# Fitting a minibinder to a sheet of mixed polarity

How does a small protein grip a surface where charged and greasy side chains lie side by side? Covering a hydrophobic group is favorable, but covering a charge strips away its water and usually demands a partner in return. The target here, a heavy-metal-associated domain-containing protein from Arenibacter, poses this problem with strands bearing aromatic rings, valines, acids and bases, followed by a polar tail.

Target sequence: MWAVAKIQHLKTDADRLKIIRNLNRILDIRVVDVDVLEGKLFFRYKNSFAFEQAKRELYRIGYPMITYTRSGEPNESTDQSYWT

Starting minibinder, 94 residues: NKKYPMARFSIDKGNLTLAVKESKDKEARLLAEIDKNGRIVDAGLVIFENGKSRLYSAKVDVKVDEKNAKKIMIKIMKKMLKEKGIKFDLKGLQ

Modelled complex:
């Protein structure tokens, strides 16, 4: 399954490397591309549990997912899971 | 001055990316992975248009190597754009 996400605070190559390093530690996640100019992350995930792990890890390391699109979901979604 | 359309192809640790930017507000990006058998078996196409993204996936089955990978990715992108009825200017792939 494929995903693209707009990532807050993704502005430099150092941000890119930190994101790659931390997400590739997740068993069922593979980072495919990081576009620093657009602040976008492209990754694969095996299941919804892995996707939520990636979202939580991004939040933990200071690069929260703002919006995302997953394969088979034509509408862009806003991440609301940490609004409480 | 940057001129559209623009294109980028890259291979990094078995991850394939082909990006074509028709304008600053319209981009197609094909994502694929080479498996342990030297094949692409799954591809993701991202269409970015007017600040919004749409993502399509397809099952594919094609042998690749470094010499033919770009040509194969171009063929996959063209096929998926046609199958999804997406109009896109691919002149940047030249």
């Amino acid at each position: 399954m494929w995903a693209v996400a707009k990532i807050q605070h993704l502005k430099t190559d150092a941000d890119r490397l930190k994101i790659i390093r931390n997400l590739n530690r997740i068993l069922d996640i593979r980072v495919v591309d990081v576009d620093v100019l657009e602040g976008k992350l492209f990754f694969r995930y095996k299941n919804s549990f892995a996707f939520e792990q990636a979202k939580r890890e991004l939040y933990r390391i200071g690069y929260p997912m703002i919006t995302y699109t997953r394969s088979g979901e034509p509408n862009e979604s806003t991440d609301q899971s940490y609004w409480t | 001055n940057k001129k559209y359309p623009m294109a980028r192809f890259s291979i990094d640790k078995g991850n394939l990316t082909l990006a074509v930017k028709e304008s600053k507000d319209k981009e197609a990006r094909l994502l694929a992975e080479i498996d342990k058998n030297g094949r692409i078996v799954d591809a993701g196409l991202v269409i970015f248009e007017n600040g919004k993204s749409r993502l399509y996936s397809a099952k594919v089955d094609v042998k690749v190597d470094e010499k033919n990978a770009k040509k194969i990715m171009i063929k996959i992108m063209k096929k998926m754009l046609k199958e999804k009825g997406i109009k896109f200017d691919l002149k940047g792939l030249q």

All structures and outcomes here come from computer modelling, and none has been measured at the bench. Each design changes the binder and is compared with the baseline, the best design up to that point.

## The binder's strands and the target's sheet

Is Asn15→Tyr/Thr17→His harmful or helpful to the complex?

Prediction: Neither; roughly neutral. Both positions lie in the binder's second strand. Tyr15 keeps asparagine's hydrogen bond to the target's Arg30 and its contact with Val32, but drops the bond to the Val31 backbone. His17 hydrogen-bonds to the target's Asp33, which threonine simply rested against. The binder's Arg8 and Lys21 lose their salt bridges and Lys13 its backbone bond, apparently at little net cost. The baseline stays.

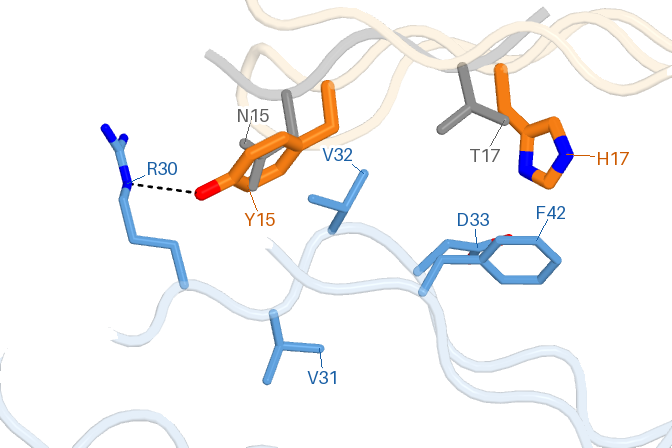
Asn15→Tyr/Thr17→His near the target's Arg30, Val32 and Asp33, with old side chains gray, new ones orange and target residues blue. Each close-up shows one of several predicted models, with close polar atoms joined by dashes; the description keeps to bonds found in a majority of the models.

How should Leu31→Phe/Leu55→Phe rank against the baseline in binding?

Prediction: Below it. In the baseline, Leu31 of the third strand nestles among the target's Trp2, Val32 and Phe42, while Leu55 of the fifth meets Trp2, Ala3, Arg70 and Ser71. The variant cannot be placed reliably on the target. A rigid ring may fit poorly where leucine sits, but either change could be responsible.

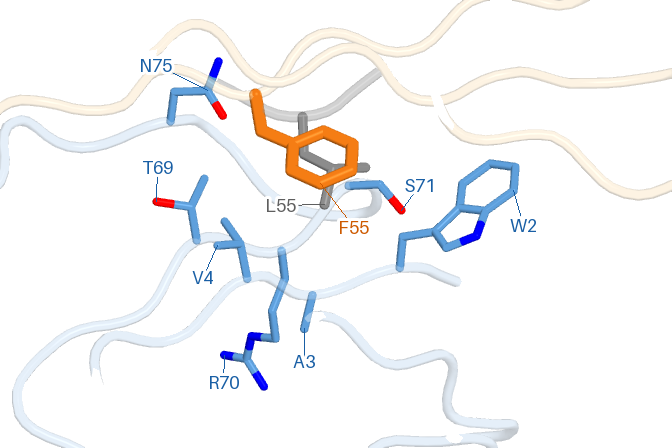
Leu55→Phe with the target's Trp2, Ala3, Arg70 and Ser71.

With Leu55→Arg alone, would you expect a stronger or weaker binder?

Prediction: Much weaker, with no dependable binding arrangement. The change puts a positive charge where leucine covered the target's Trp2 and Ala3, close to its Arg70. Lost hydrophobic contact and charge repulsion are both plausible causes.

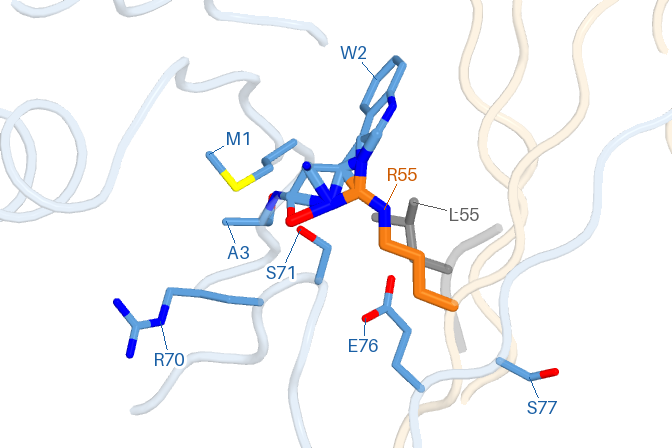
Leu55→Arg near the target's Trp2, Ala3 and Arg70.

Is the Ala43→Glu/Phe48→Leu design expected to bind more strongly or more weakly than the baseline?

Prediction: Far more weakly. In the fourth strand, Ala43 only grazes the target's Trp2, and Phe48 lies against its Lys40. The model finds no convincing complex for the variant. An acid crowded near Trp2 or the loss of a broad ring could each hurt, and this design cannot separate them.

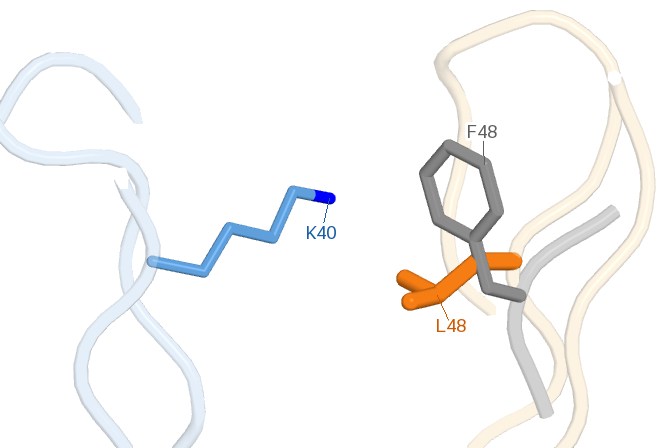
Phe48→Leu beside the target's Lys40.

## The binder's loops and the flanks of the site

After Asn1→Gln, does the binder attach better in the model?

Prediction: No, about as before. Neither amide at the binder's N-terminus makes lasting contact with the target, so an extra methylene has little to affect. The binder's Leu55 picks up the target's Thr69 without evident benefit, and the baseline is retained.

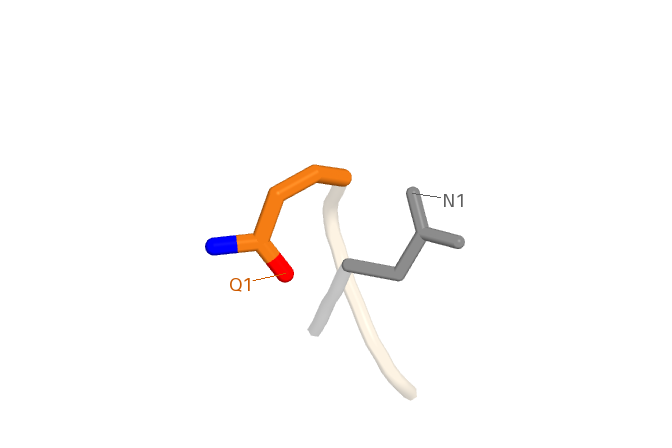
Asn1→Gln, with no target residue near enough to draw.

Does Arg29→Met harm or help the complex?

Prediction: It is very harmful. Arg29, in the third strand, forms salt bridges with the target's Asp33 and Asp35 while leaning on Phe42. The variant has no trustworthy placement. Methionine offers a long nonpolar chain but nothing to pair with acids, which suggests that the positive charge matters here.

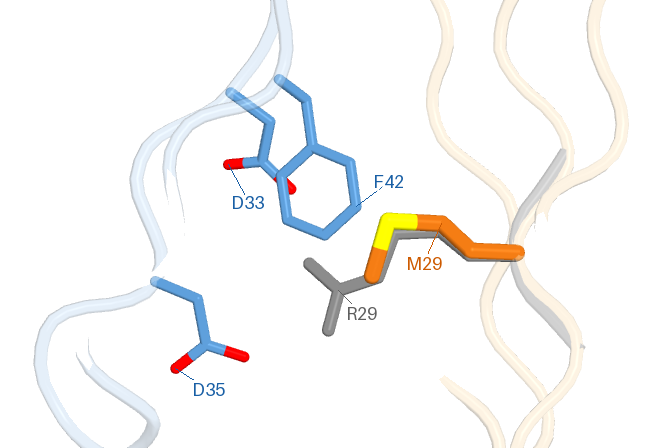
Arg29→Met laid onto the earlier design's pose, with the target's Asp33, Asp35 and Phe42.

Where should Leu55→Thr rank in binding?

Prediction: Below the baseline. Again the model cannot settle on a complex. Threonine is shorter and more polar than leucine and probably covers the target's Trp2 and Ala3 less well. Since it is uncharged, repulsion cannot be the whole story at this position.

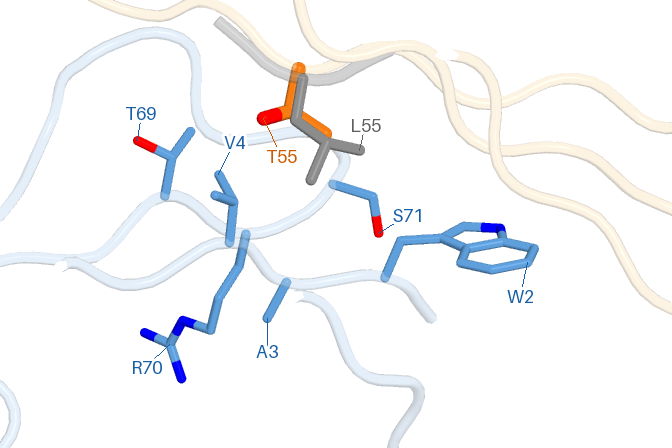
Leu55→Thr laid onto the earlier design's pose, near the target's Trp2, Ala3 and Arg70.

Would Arg8→His/Leu55→Trp give a stronger or weaker predicted binder?

Prediction: Neither; comparable to before. In the first strand, His8 gives up arginine's salt bridge to the target's Asp33. Trp55 keeps leucine's neighbors, adds the target's Val4 and Thr69, and hydrogen-bonds to Thr69 and, through its backbone, Glu76. The binder shifts, reaching the tail at Gln80, Ser81 and Trp83, while its Asp42 loses a hydrogen bond to Trp2 and its Val46 leaves Phe42. Gains and losses may cancel, and bulk alone does not seem to be the obstacle at position 55. The baseline stands.

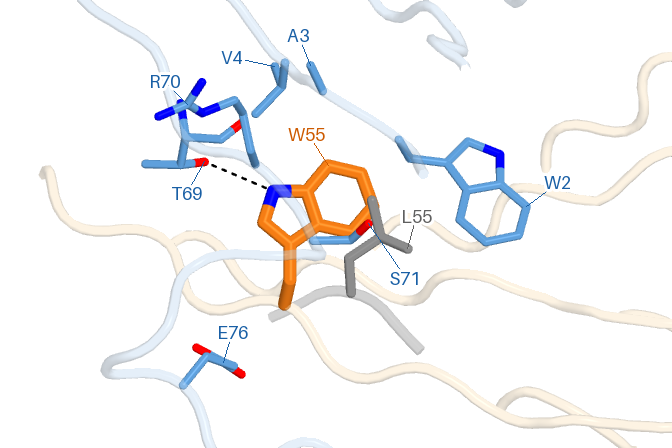
Leu55→Trp among the target's Trp2, Val4, Thr69 and Glu76.

Is Lys13→Ser expected to bind more strongly or more weakly than the baseline?

Prediction: Neither, about on par. Lys13 sits in a loop and bonds to the target's Arg30 through its backbone. Serine makes no persistent contact, so that bond looks dispensable. The change is not carried forward.

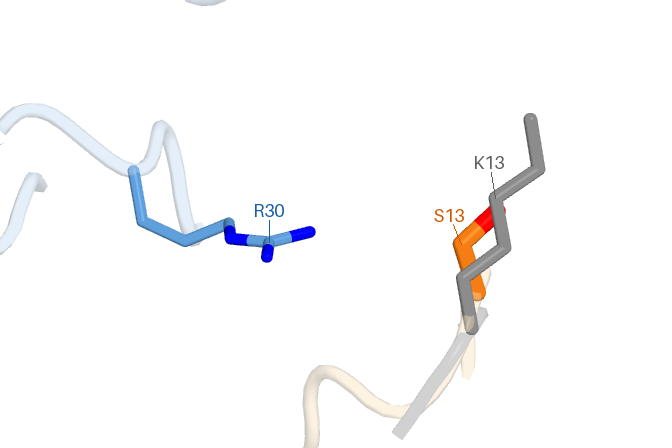
Lys13→Ser near the target's Arg30.

With Lys13→Arg/Phe48→Tyr, does the modelled binder attach better than before?

Prediction: No, much the same. Arg13 preserves the backbone bond to the target's Arg30, which needs no particular side chain. Tyr48 only brushes the target's Lys40, where phenylalanine sat snugly, and the binder moves somewhat. These conservative changes are tolerated together, but the baseline remains.

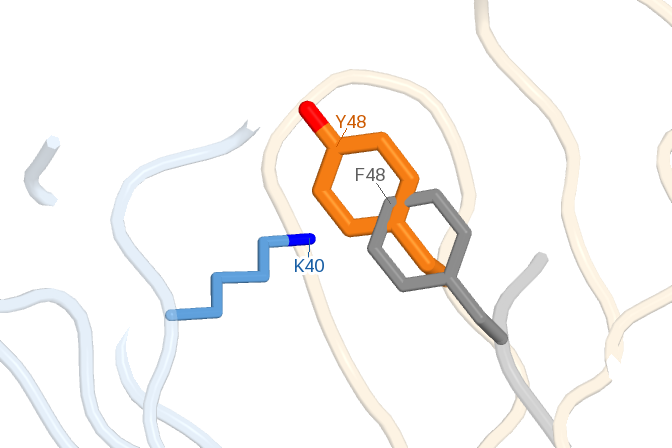
Phe48→Tyr next to the target's Lys40.

## The target's tail and the neighboring sheet

Is Ile11→Leu/Ser53→Ala harmful or helpful to the complex?

Prediction: Very helpful. Position 11, in the first strand, has no regular target contact with either side chain. In the fifth strand, Ser53 skimmed the target's Val4, Thr69 and Glu76, whereas Ala53 rests against Trp83 in the tail. The binder repositions, and its Leu55 gains Thr69. Removing a hydroxyl may make a better surface for the indole ring, though Leu11 could contribute from within the binder. Both changes enter the new baseline.

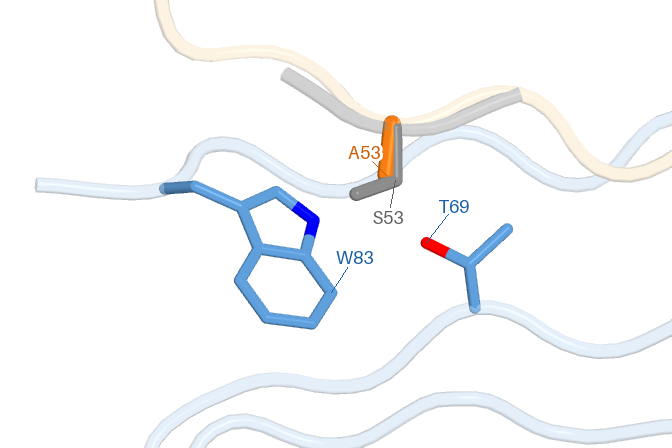
Ser53→Ala with the target's Thr69 and Trp83, the old binder laid onto the new pose.

How should Thr17→Val rank against this baseline in binding?

Prediction: Above it. Valine replaces threonine's hydroxyl with a methyl and still lies against the target's Asp33. Farther away, the binder's Ser57 and Lys59 gain contact with the target's Pro74, and Ser57 pairs backbones with Asn75. Valine suits β-strands and may steady the sheet, but the local contacts do not explain the gain. Val17 joins the baseline.

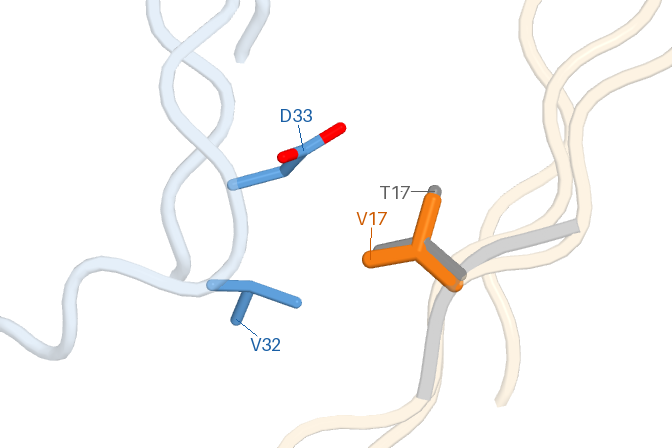
Thr17→Val beside the target's Val32 and Asp33.

Would you expect Asn1→Gln/Asp42→Glu to make a stronger or weaker binder?

Prediction: Weaker. Position 1 still stays clear of the target. Asp42, in the fourth strand, touches and hydrogen-bonds to the target's Trp2 and forms a salt bridge with Arg44. Glu42 keeps only the bridge, and the binder's Val46 loses the target's Val4. The longer acid is the likelier cause, since Gln1 was neutral earlier.

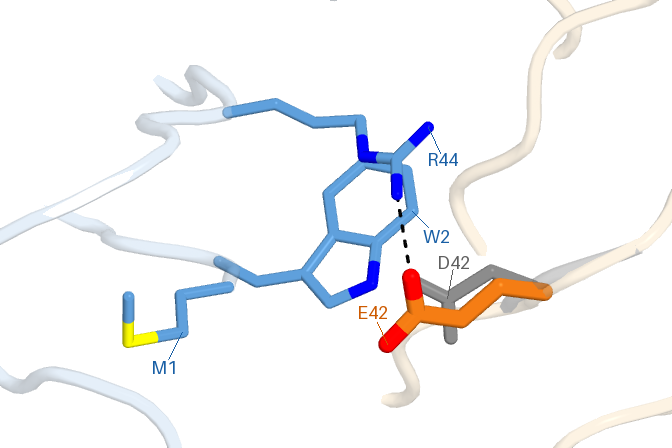
Asp42→Glu with the target's Met1, Trp2 and Arg44.

Is Ala32→Asp/Ala53→Glu a stronger or weaker predicted binder than the baseline?

Prediction: Weaker. Position 32, in the third strand, has only glancing contact with the target's Trp2 and Val32 either way. Glu53 gains a salt bridge to the target's Lys40 and a hydrogen bond to Thr69, but gives up alanine's contact with Trp83 and its backbone pairing with Ser81. The binder also loses its Gly51 bond to Trp83, Phe48 contact with Val4 and Lys21 bridge to Glu38. The new polar links seemingly fail to repay these losses, though Asp32 may share the blame.

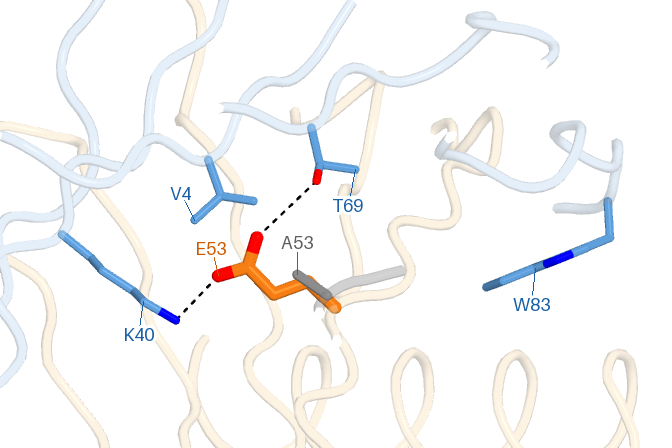
Ala53→Glu among the target's Val4, Lys40, Thr69 and Trp83.

After Lys59→Leu, does the binder attach better in the model?

Prediction: No, it attaches less well. Lys59, in the fifth strand, lies along the target's Pro74 and bonds to Asn75 through its backbone. Leucine holds neither contact, and the binder's Ser57 lets go of Glu73 and Pro74. The binder's Leu55 trades Arg70 for Val4. Lysine's long, flexible chain and charge may suit this acidic stretch better.

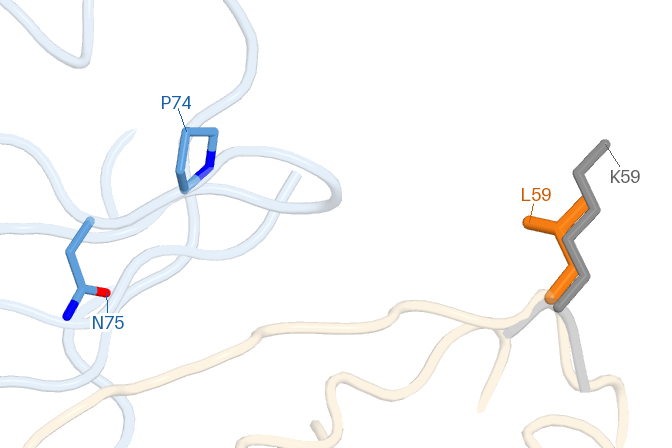
Lys59→Leu near the target's Pro74 and Asn75.

Does Ile34→Thr/Lys52→Glu harm or help the complex?

Prediction: It is harmful. Position 34 is in a loop and engages the target in neither form. Lys52, in the fifth strand, lies against the target's Tyr82, while Glu52 merely grazes Trp83, and the binder's Ser57 loses Pro74 and Asn75. An acid is probably a poorer partner for an aromatic ring on an acidic tail, but Thr34 might also disturb the binder's fold.

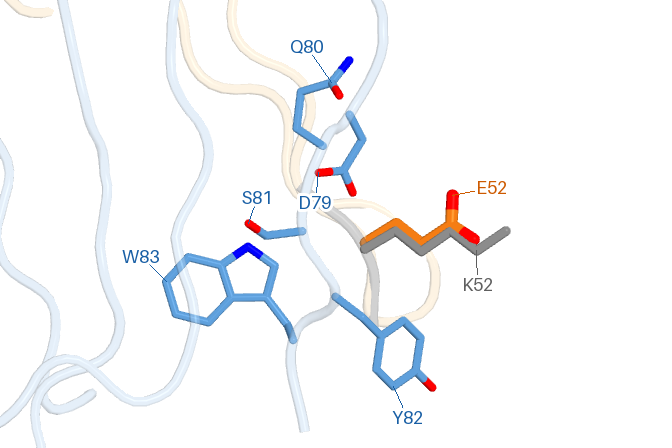
Lys52→Glu beside the target's Asp79, Tyr82 and Trp83.

## The sheet around the target's Trp2 and Arg44

Where should Asp42→Glu on its own rank in binding?

Prediction: Below the baseline. This time glutamate keeps its links to the target's Trp2 and Arg44 and even reaches Pro74. Yet the binder's Gly51 and Ser57 lose their hydrogen bonds to Trp83 and Asn75. With the charge unchanged, the extra length appears to unsettle the wider fit.

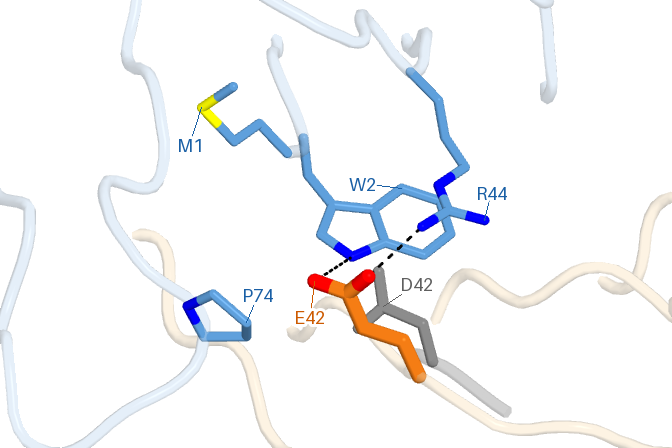
Asp42→Glu with the target's Trp2, Arg44 and Pro74.

Would Asp42→Glu/Lys52→Glu give a stronger or weaker predicted binder?

Prediction: Much weaker. Glu42 retains the target's Trp2 and Arg44, but Glu52 leaves Tyr82 and finds no stable partner. The binder shifts, and the target's Trp83 passes from the binder's Gly51 and Ala53 to its Val60 and Asp61. The drop exceeds that for Glu42 alone, suggesting that Glu52 adds a penalty by helping to displace the tail.

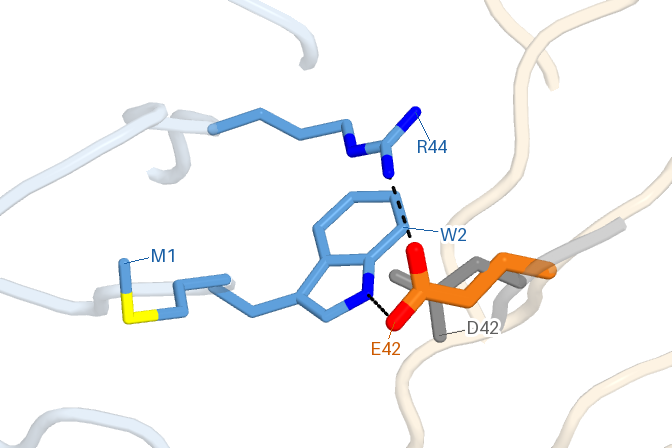
Asp42→Glu near the target's Met1, Trp2 and Arg44.

Is Glu33→Lys expected to bind more strongly or more weakly than the baseline?

Prediction: More weakly. The binder's Glu33, in the third strand, forms salt bridges with the target's Arg30 and Arg44. Lysine still touches Arg30, but now sets one positive charge beside another, and the binder's Ser57 loses contacts with Glu73, Pro74 and Asn75. Exchanging attraction for repulsion is the likely cause.

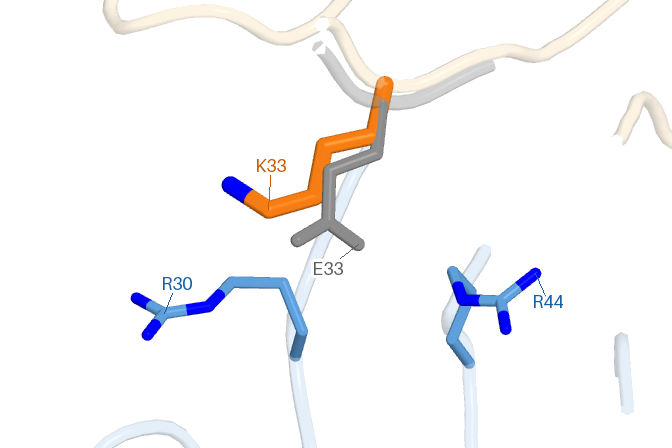
Glu33→Lys facing the target's Arg30 and Arg44.

## The whole interface

The best design overall carries Ile11→Leu/Thr17→Val/Ser53→Ala. It is predicted to bind far better than the start, with a confidently modelled interface.

Final sequence: NKKYPMARFSLDKGNLVLAVKESKDKEARLLAEIDKNGRIVDAGLVIFENGKARLYSAKVDVKVDEKNAKKIMIKIMKKMLKEKGIKFDLKGLQ

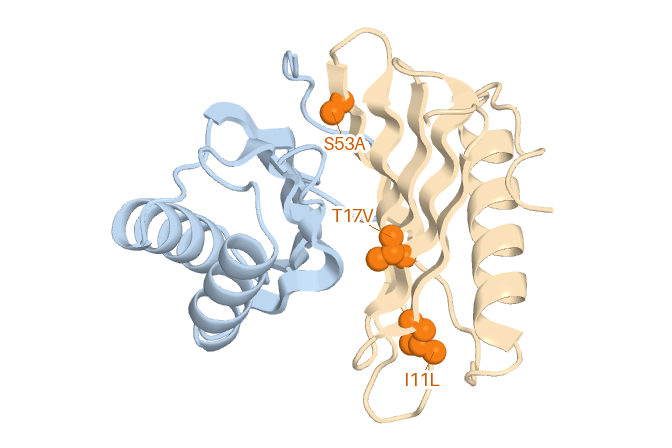
The final complex, with the target pale blue, the binder pale orange and the side chains that differ from the start as orange spheres.

The predictions favor a hydrophobic center bordered by matched charges. The binder's Leu31, Val46, Phe48 and Leu55 cover the target's Trp2, Val4, Val32 and Phe42. Position 55 seems to need a sizeable nonpolar side chain, with arginine and threonine to be avoided. Around this center, the binder's Arg29 meets the target's Asp33 and Asp35, while its Glu33 and short Asp42 answer Arg30 and Arg44. Removing the first charge, reversing the second or lengthening the third weakens predicted binding. Valine is preferred to threonine at binder position 17, while positions 1 and 13 are forgiving.

The predictions also favor holding the target's tail along the binder's fifth strand through backbone hydrogen bonds, with a small Ala53 against Trp83, Lys52 beside Tyr82, and Ser57 and Lys59 at Pro74 and Asn75. Designs with acids at binder positions 52 or 53, or leucine at 59, fare worse. A new salt bridge or side-chain contact is best judged by whether that pairing with the tail survives.